Designing a minibinder against a bacterial Aha1-like domain

The target was an Activator of Hsp90 ATPase homologue 1/2-like C-terminal domain-containing protein from Jiulongibacter sediminis. Its site combined a helix, neighboring strands and loops rich in proline and phenylalanine.

Target sequence: MSKPLIISRQYKHSPEKIYDAFASAEALGAWWGPAGMGLNVLAHDFTPGGKFHYTMEMGEQISYGIMEFISMKRPTEIQWLNSFADGKGNKIKPPFAAEFPLEIHNTVNLEANKEGTLLTIKGVPYNATEEEIAFFEGMFEGMNQGFSGTFDQLESYLSKL

Starting binder, 63 residues: METEEEKRKRREREATIEKMTDFALKARKKRLKKAGFSDEEADEILKELRKTIYREVEIFMKG

Modelled complex:
């Protein structure tokens, strides 16, 4: 029984606009990576069972990630398994910690309101051991910061459309 | 030019990376000791790994 990671962000954009920023390779590739750096999209198949596989260059370092999409309901909800990856699309643990869960089940919900849209992401370890769950919970502050930065990039992207 | 708010956010991000790096090194030390290394041997190994793990945590926090 893992404590979920829950992060919310209020946007001044419609749920459809935000949803569509996940749904296209061009959009997701533009905002998922750091500001000023391109993300190389290796695959993007926005269907149940499809995958978003990418590289991200950070100086001389190359990272790989994968989203394996589970379900989507436009414009309100997207679910995926999130993991680190290698260049061949195999899921791997992050290099700094073998104790981190291989896969995190993420759910994004987009709720329309008077100010625009409340985005909420909820993440839980998927098929994880007790040790992996404990490590995941110990990383909440870092994951909060990481998603905060990612969602700032999403705002920057949406504002330029 | 970086604003005062941007400086504050940068320092906050760096502090969080430090905390998460320390957390990851603590978990790694537990594994090293389980594998038979002494505290002193493990600390020496972790000292050498710290910069690498810091960078990896920084990447983790960006994506």
């Amino acid at each position: 029984m893992s404590k979920p990671l829950i992060i919310s962000r209020q946007y001044k954009h419609s749920p459809e606009k935000i949803y569509d920023a996940f749904a296209s390779a061009e959009a997701l590739g533009a905002w998922w990576g750091p500001a000023g750096m391109g993300l190389n999209v290796l695959a993007h198949d926005f269907t149940p069972g499809g995958k978003f596989h990418y590289t991200m260059e950070m100086g001389e370092q190359i990272s790989y990630g994968i989203m394996e999409f589970i379900s989507m309901k436009r414009p309100t909800e997207i679910q995926w398994l999130n993991s680190f990856a290698d260049g061949k699309g195999n899921k791997i643990k992050p290099p700094f910690a073998a104790e981190f869960p291989l896969e995190i089940h993420n759910t994004v919900n987009l709720e329309a309101n008077k100010e625009g849209t409340l985005l909420t992401i909820k993440g839980v370890p998927y098929n994880a051991t007790e040790e992996e769950i404990a490590f995941f919970e110990g990383m909440f502050e870092g994951m909060n910061q990481g998603f905060s930065g990612t969602f700032d990039q999403l705002e920057s992207y949406l504002s330029k459309l | 030019m970086e604003t005062e708010e941007e400086k504050r956010k940068r320092r906050e991000r760096e502090a969080t990376i430090e905390k998460m790096t320390d957390f990851a090194l603590k978990a790694r030390k537990k594994r090293l000791k389980k594998a038979g290394f002494s505290d002193e041997e493990a600390d020496e190994i972790l000292k050498e790994l710290r910069k690498t793990i810091y960078r990896e945590v920084e990447i983790f926090m960006k994506g």

The binder's first helix lay along the target's helix, while its second reached the loops and strands. All structures were computed, and every outcome was a prediction drawn from them rather than a measurement.

After the replacements E12D and M20P, the first candidate was predicted to hold the target more loosely than the starting design, and it could not be placed confidently. Binder E12 had only grazed target Q145, whereas M20 had packed against target M139 and G142. Proline probably disturbed the first helix, though neither replacement was tested alone.

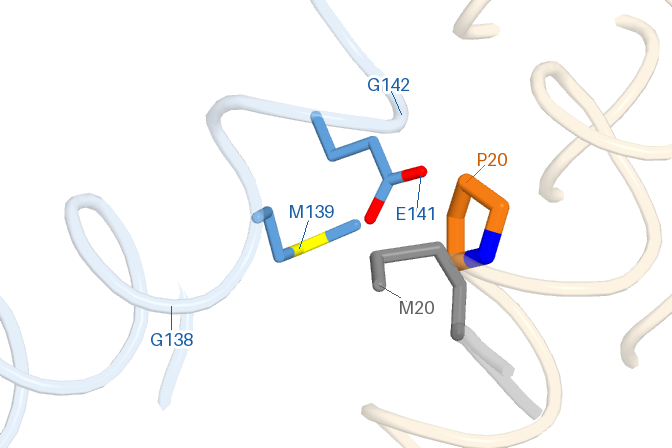
M20P beside target G138, M139, E141 and G142, with the old side chain gray, the new orange and target residues blue. Only one of the repeated predictions is pictured each time, with dashes for its possible hydrogen bonds; the description keeps to bonds found in a majority of the models.

Applied to the starting binder, G63S was predicted to be detrimental, leaving no reliable pose. This terminal glycine had merely brushed target W32 and Y54. Glycine's flexibility may have mattered, but those faint contacts did not explain the result.

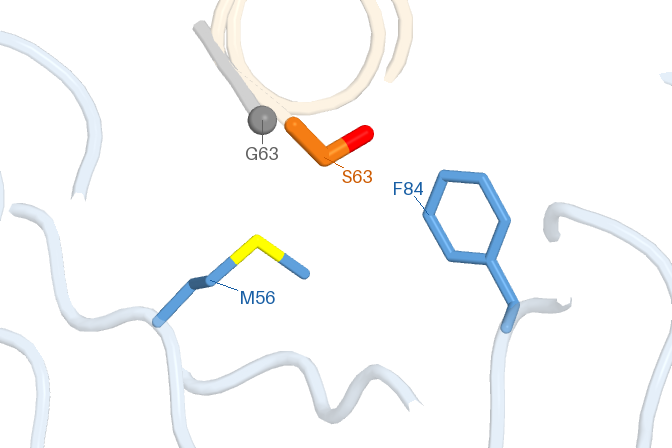
G63S with target M56 and F84.

Grafting T16Y onto the best design so far loosened its predicted grip and left its placement uncertain. Threonine had packed against target E141 and Q145 and hydrogen-bonded to Q145. A large ring may not have fitted so close to the target's helix.

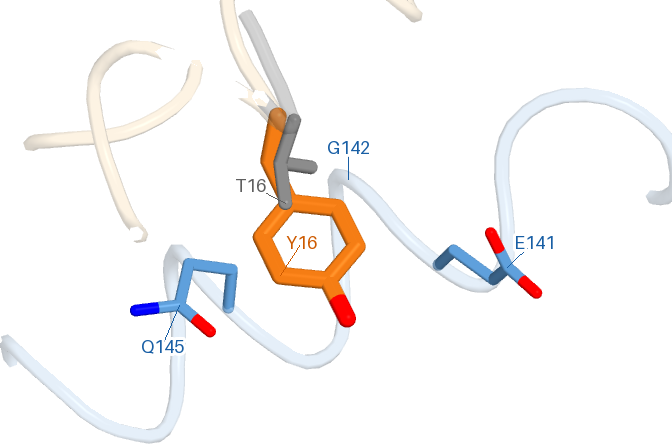
T16Y with target E141, G142 and Q145.

With M20L and F23L, the modelled hold was looser, and no dependable pose emerged. Binder M20 had rested on target M139 and G142, and F23 on F135, G138 and M139. Glycines leave shallow hollows on a helix, which the two leucines together perhaps filled less well.

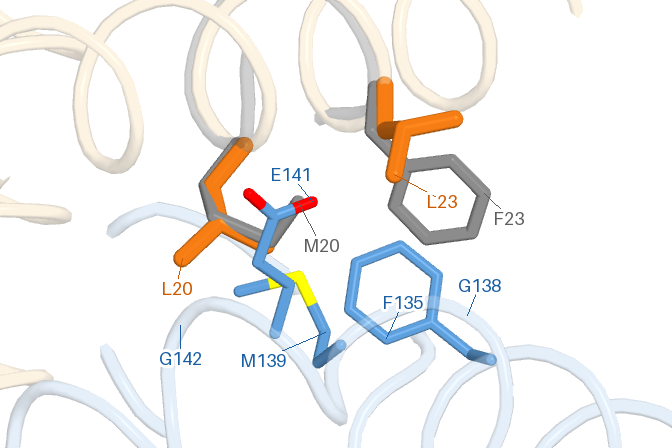
M20L and F23L, laid onto the earlier pose, with target F135, G138, M139, E141 and G142.

I59L was predicted to be neutral. Like isoleucine, leucine packed against the target's strand residues M58 and Q61, suggesting that either hydrophobic shape served. Elsewhere, binder M20 lost touch with target G142, and F23 with target M139, at no evident cost.

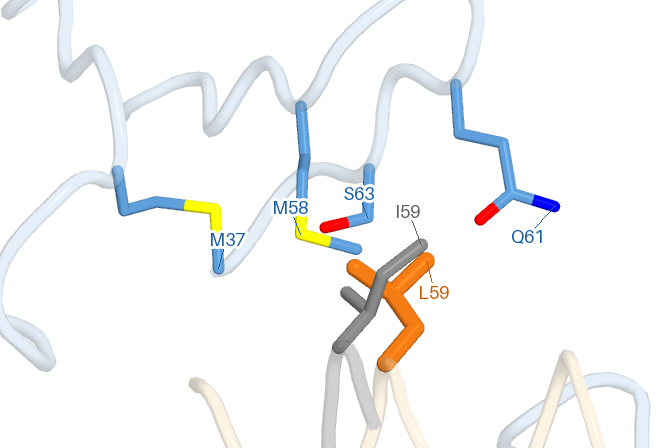
I59L with target M37, M58, Q61 and S63.

Introducing E56K and V57M left the computed grip about unchanged. Lysine kept glutamate's packing on target P95 and F96, but traded a hydrogen bond to the F96 backbone for one to target Q61. Methionine retained valine's contact with F96 and also reached target M139.

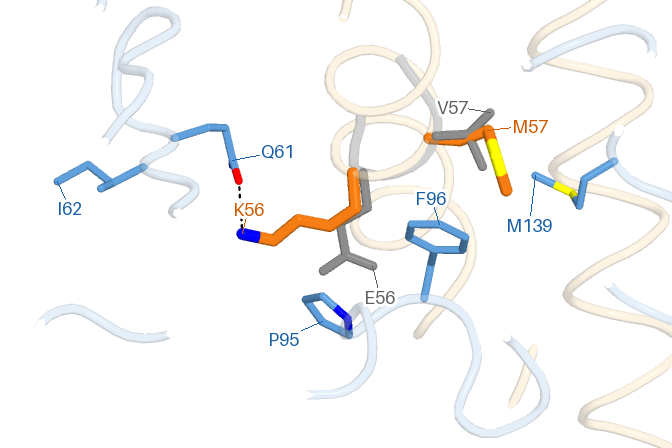
E56K and V57M with target Q61, I62, P95, F96 and M139.

After K19R, the binder was expected to hold on about as tightly as the best design so far. Arginine preserved both lysine's positive charge and its salt bridge to target E141.

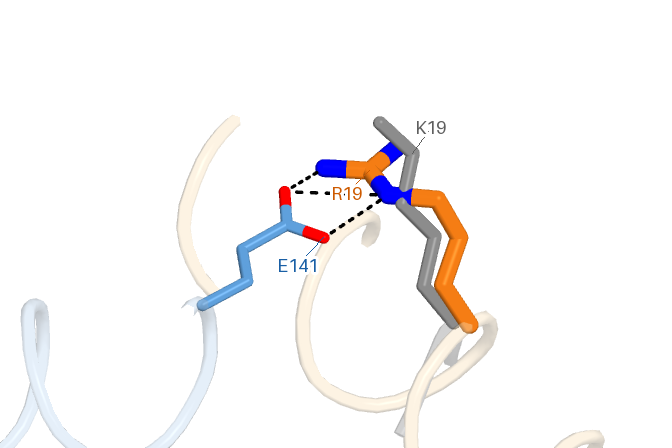
K19R with target E141.

Together, A24F and M61N were predicted to be detrimental, and the pose became uncertain. Binder A24 had lightly touched target F96 and F135, while M61 had packed on target G142 and Q145. Crowding by the new ring or the loss of methionine's long nonpolar chain could have been responsible.

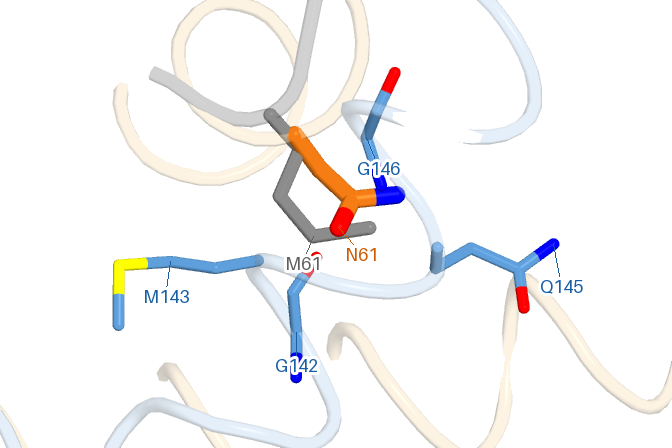
M61N with target G142, M143, Q145 and G146.

Grafting on R13A and T16K loosened the modelled grip, with no trustworthy placement. Both original residues had met target Q145, R13 faintly and T16 through packing and a hydrogen bond. Like tyrosine, lysine may have been too large at position 16, although R13A could also have contributed.

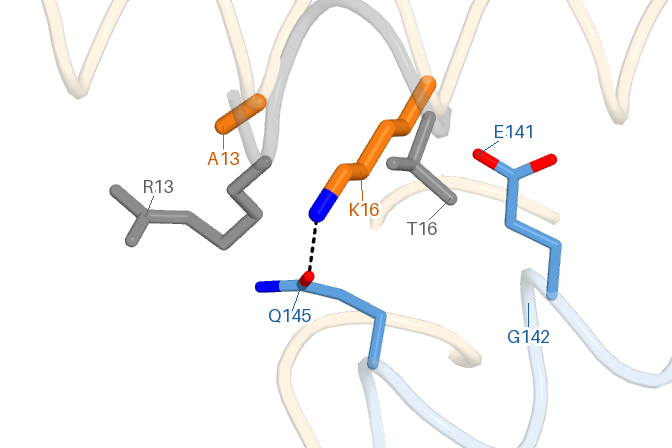
R13A and T16K with target E141, G142 and Q145.

After R55L, the candidate was predicted to hold on far more tightly, and it became the best design so far. Both arginine and leucine only skimmed target Q61, so the contacts did not explain the gain. Leucine might have steadied the binder's second helix.

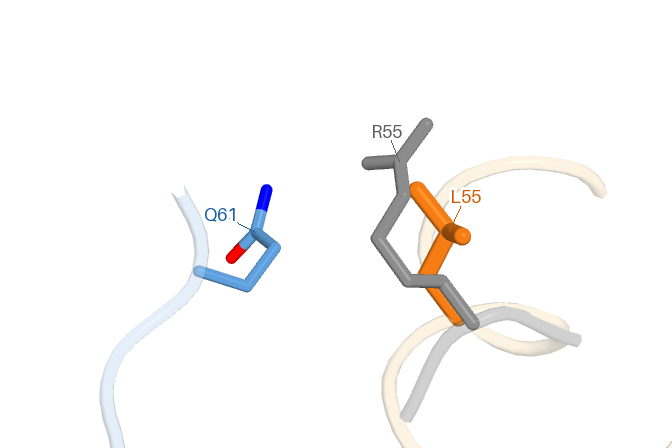
R55L with target Q61.

Applied to this L55 binder, K19Q was predicted to be highly detrimental. The salt bridge to target E141 gave way to a glancing contact. Since arginine had been tolerated and uncharged glutamine was not, the positive charge appeared to be what mattered.

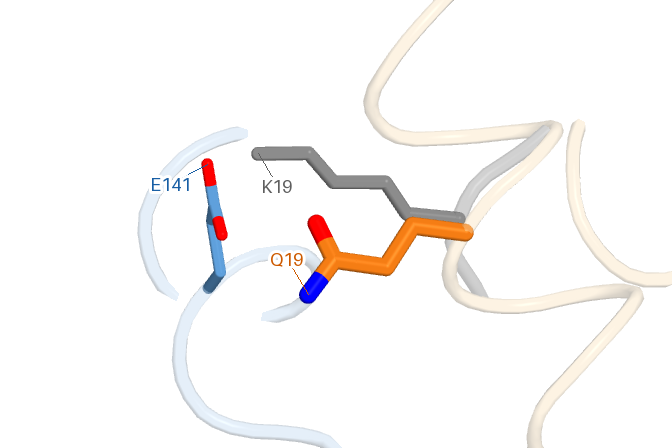
K19Q with target E141.

Adding M20I and K62S weakened the predicted grip. Isoleucine kept methionine's contact with target M139 but lost G142. Binder K62 had packed against target P34, M37 and M58, whereas the short serine just brushed G33, P34 and M58. Binder R13 and A24 also lost their packing on target Q145 and F96, respectively. Either replacement could have caused the decline.

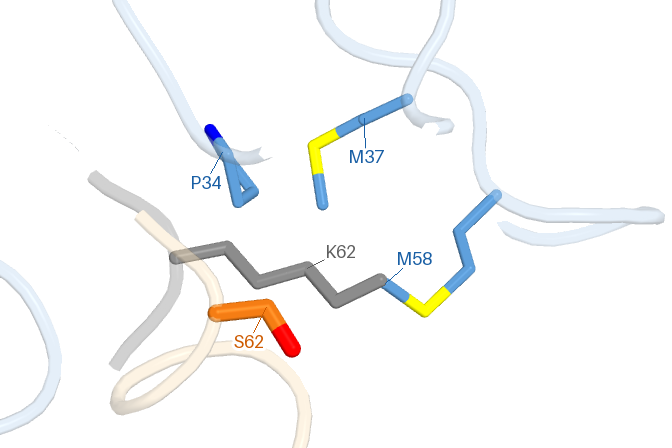
K62S with target P34, M37 and M58.

With K19R and E58A, the modelled hold was tighter, and this became the best design so far, retaining L55. Arginine maintained the salt bridge to target E141. Binder E58 had packed against target M58, while alanine made no lasting contact. K19R's earlier neutrality hinted that helix-favoring alanine helped, but E58A was never tested alone, and no new contact explained the gain.

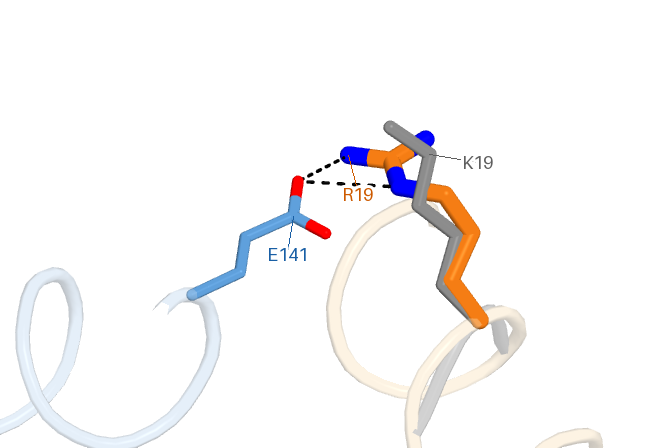
K19R with target E141.

Applied to this updated binder, M61L was predicted to be detrimental. Leucine still packed on target G142 but lost Q145, although binder R13 gained a backbone hydrogen bond with that glutamine. Methionine's longer, unbranched chain probably spanned this stretch of helix better.

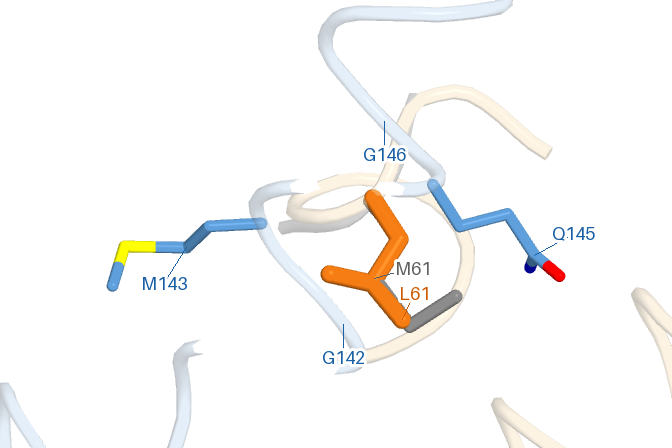
M61L with target G142, M143, Q145 and G146.

Grafting I59R onto the best design so far greatly loosened its computed grip. Arginine kept isoleucine's contact with target Q61 but lost target M58. Given that leucine had been tolerated, a long, charged side chain seemed poorly suited to this methionine-rich patch.

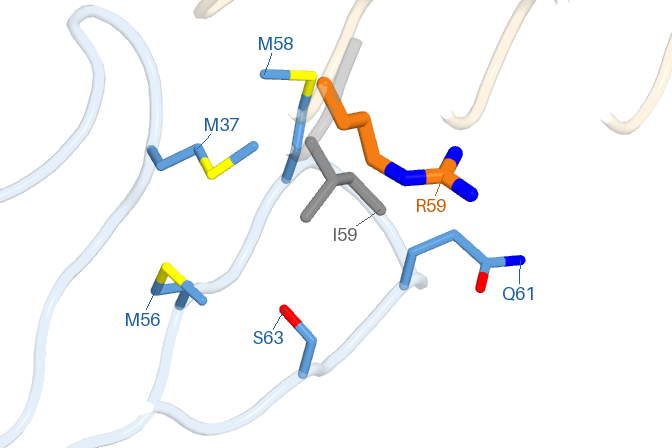
I59R with target M37, M56, M58, Q61 and S63.

After T52Q, the binder was predicted to hold on about as tightly as before. Threonine had made no consistent contact, while glutamine hydrogen-bonded to target Q61. Such a peripheral bond may merely have replaced bonds to water.

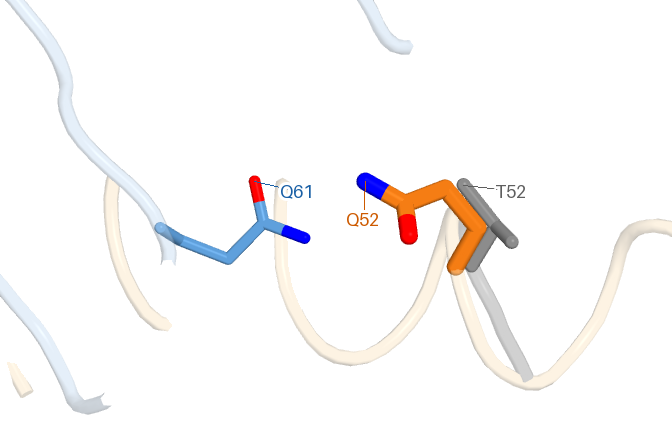
T52Q with target Q61.

In combination, I59R and M61L were predicted to be highly detrimental. Leucine again kept target G142 and lost Q145. This time arginine packed on both target M58 and Q61, as isoleucine had, suggesting that its charge or bulk mattered more than any missing contact.

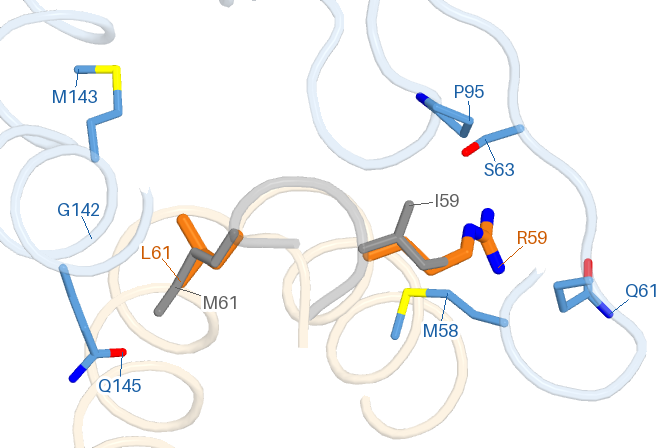
I59R and M61L with target M58, Q61, S63, P95, G142, M143 and Q145.

Introducing I53V left the modelled grip essentially unchanged. Both side chains only grazed target F96, so trimming a carbon apparently sacrificed little.

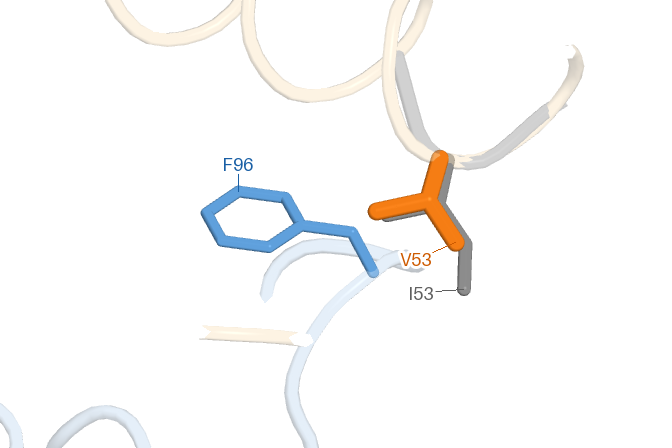
I53V with target F96.

After E56D and I59R, the candidate was predicted to hold on far more loosely and had no credible pose. Binder E56 had packed on target P95 and F96 and hydrogen-bonded to the F96 backbone, while I59 had rested on target M58 and Q61. The shorter aspartate might have fallen short of the loop, but I59R alone had already carried a large predicted penalty.

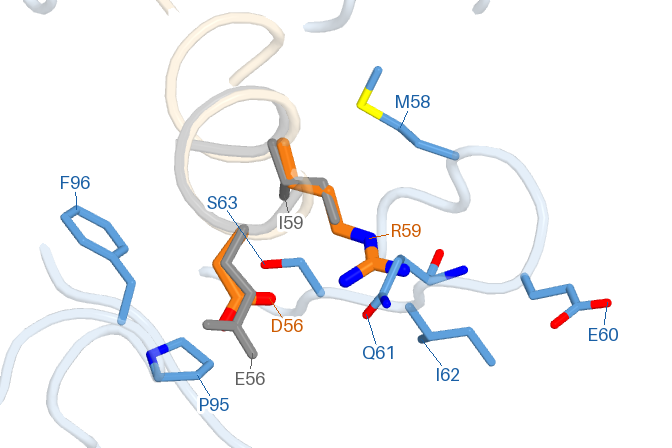
E56D and I59R, laid onto the earlier pose, with target M58, E60, Q61, I62, S63, P95 and F96.

The best design overall carried K19R, R55L and E58A. It was predicted to bind far better than the start, with a confidently modelled interface.

Final binder: METEEEKRKRREREATIERMTDFALKARKKRLKKAGFSDEEADEILKELRKTIYLEVAIFMKG

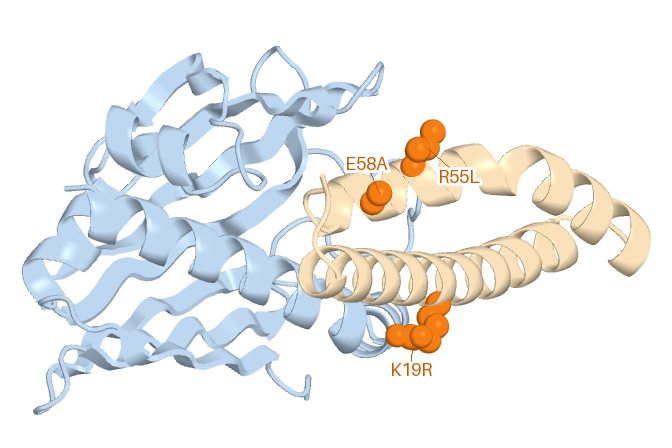
The whole final complex, with the target pale blue, the binder pale orange and side chains that differ from the start as orange spheres.

For this target, the predictions favored a hydrophobic center flanked by salt bridges. Binder F60 sat among target F84, F96, F100, M139 and M143, and binder R31 paired with target E99, though neither was varied. Binder M20 and F23 covered the target's glycine-bearing helix, while A24, E56 and V57 met target F96. The clearest preferences were for a positive charge at binder position 19 facing target E141, isoleucine or leucine at 59, methionine at 61, and leucine over arginine at 55. Alanine at 58 helped only as part of a pair, as far as was tested.

The predictions argued against glutamine at 19, arginine at 59, leucine at 61, serine at 63 and large side chains at 16. Less certainly, since those replacements came in pairs, they favored keeping M20, F23, A24 and K62. An added hydrogen bond to target Q61 brought no predicted benefit.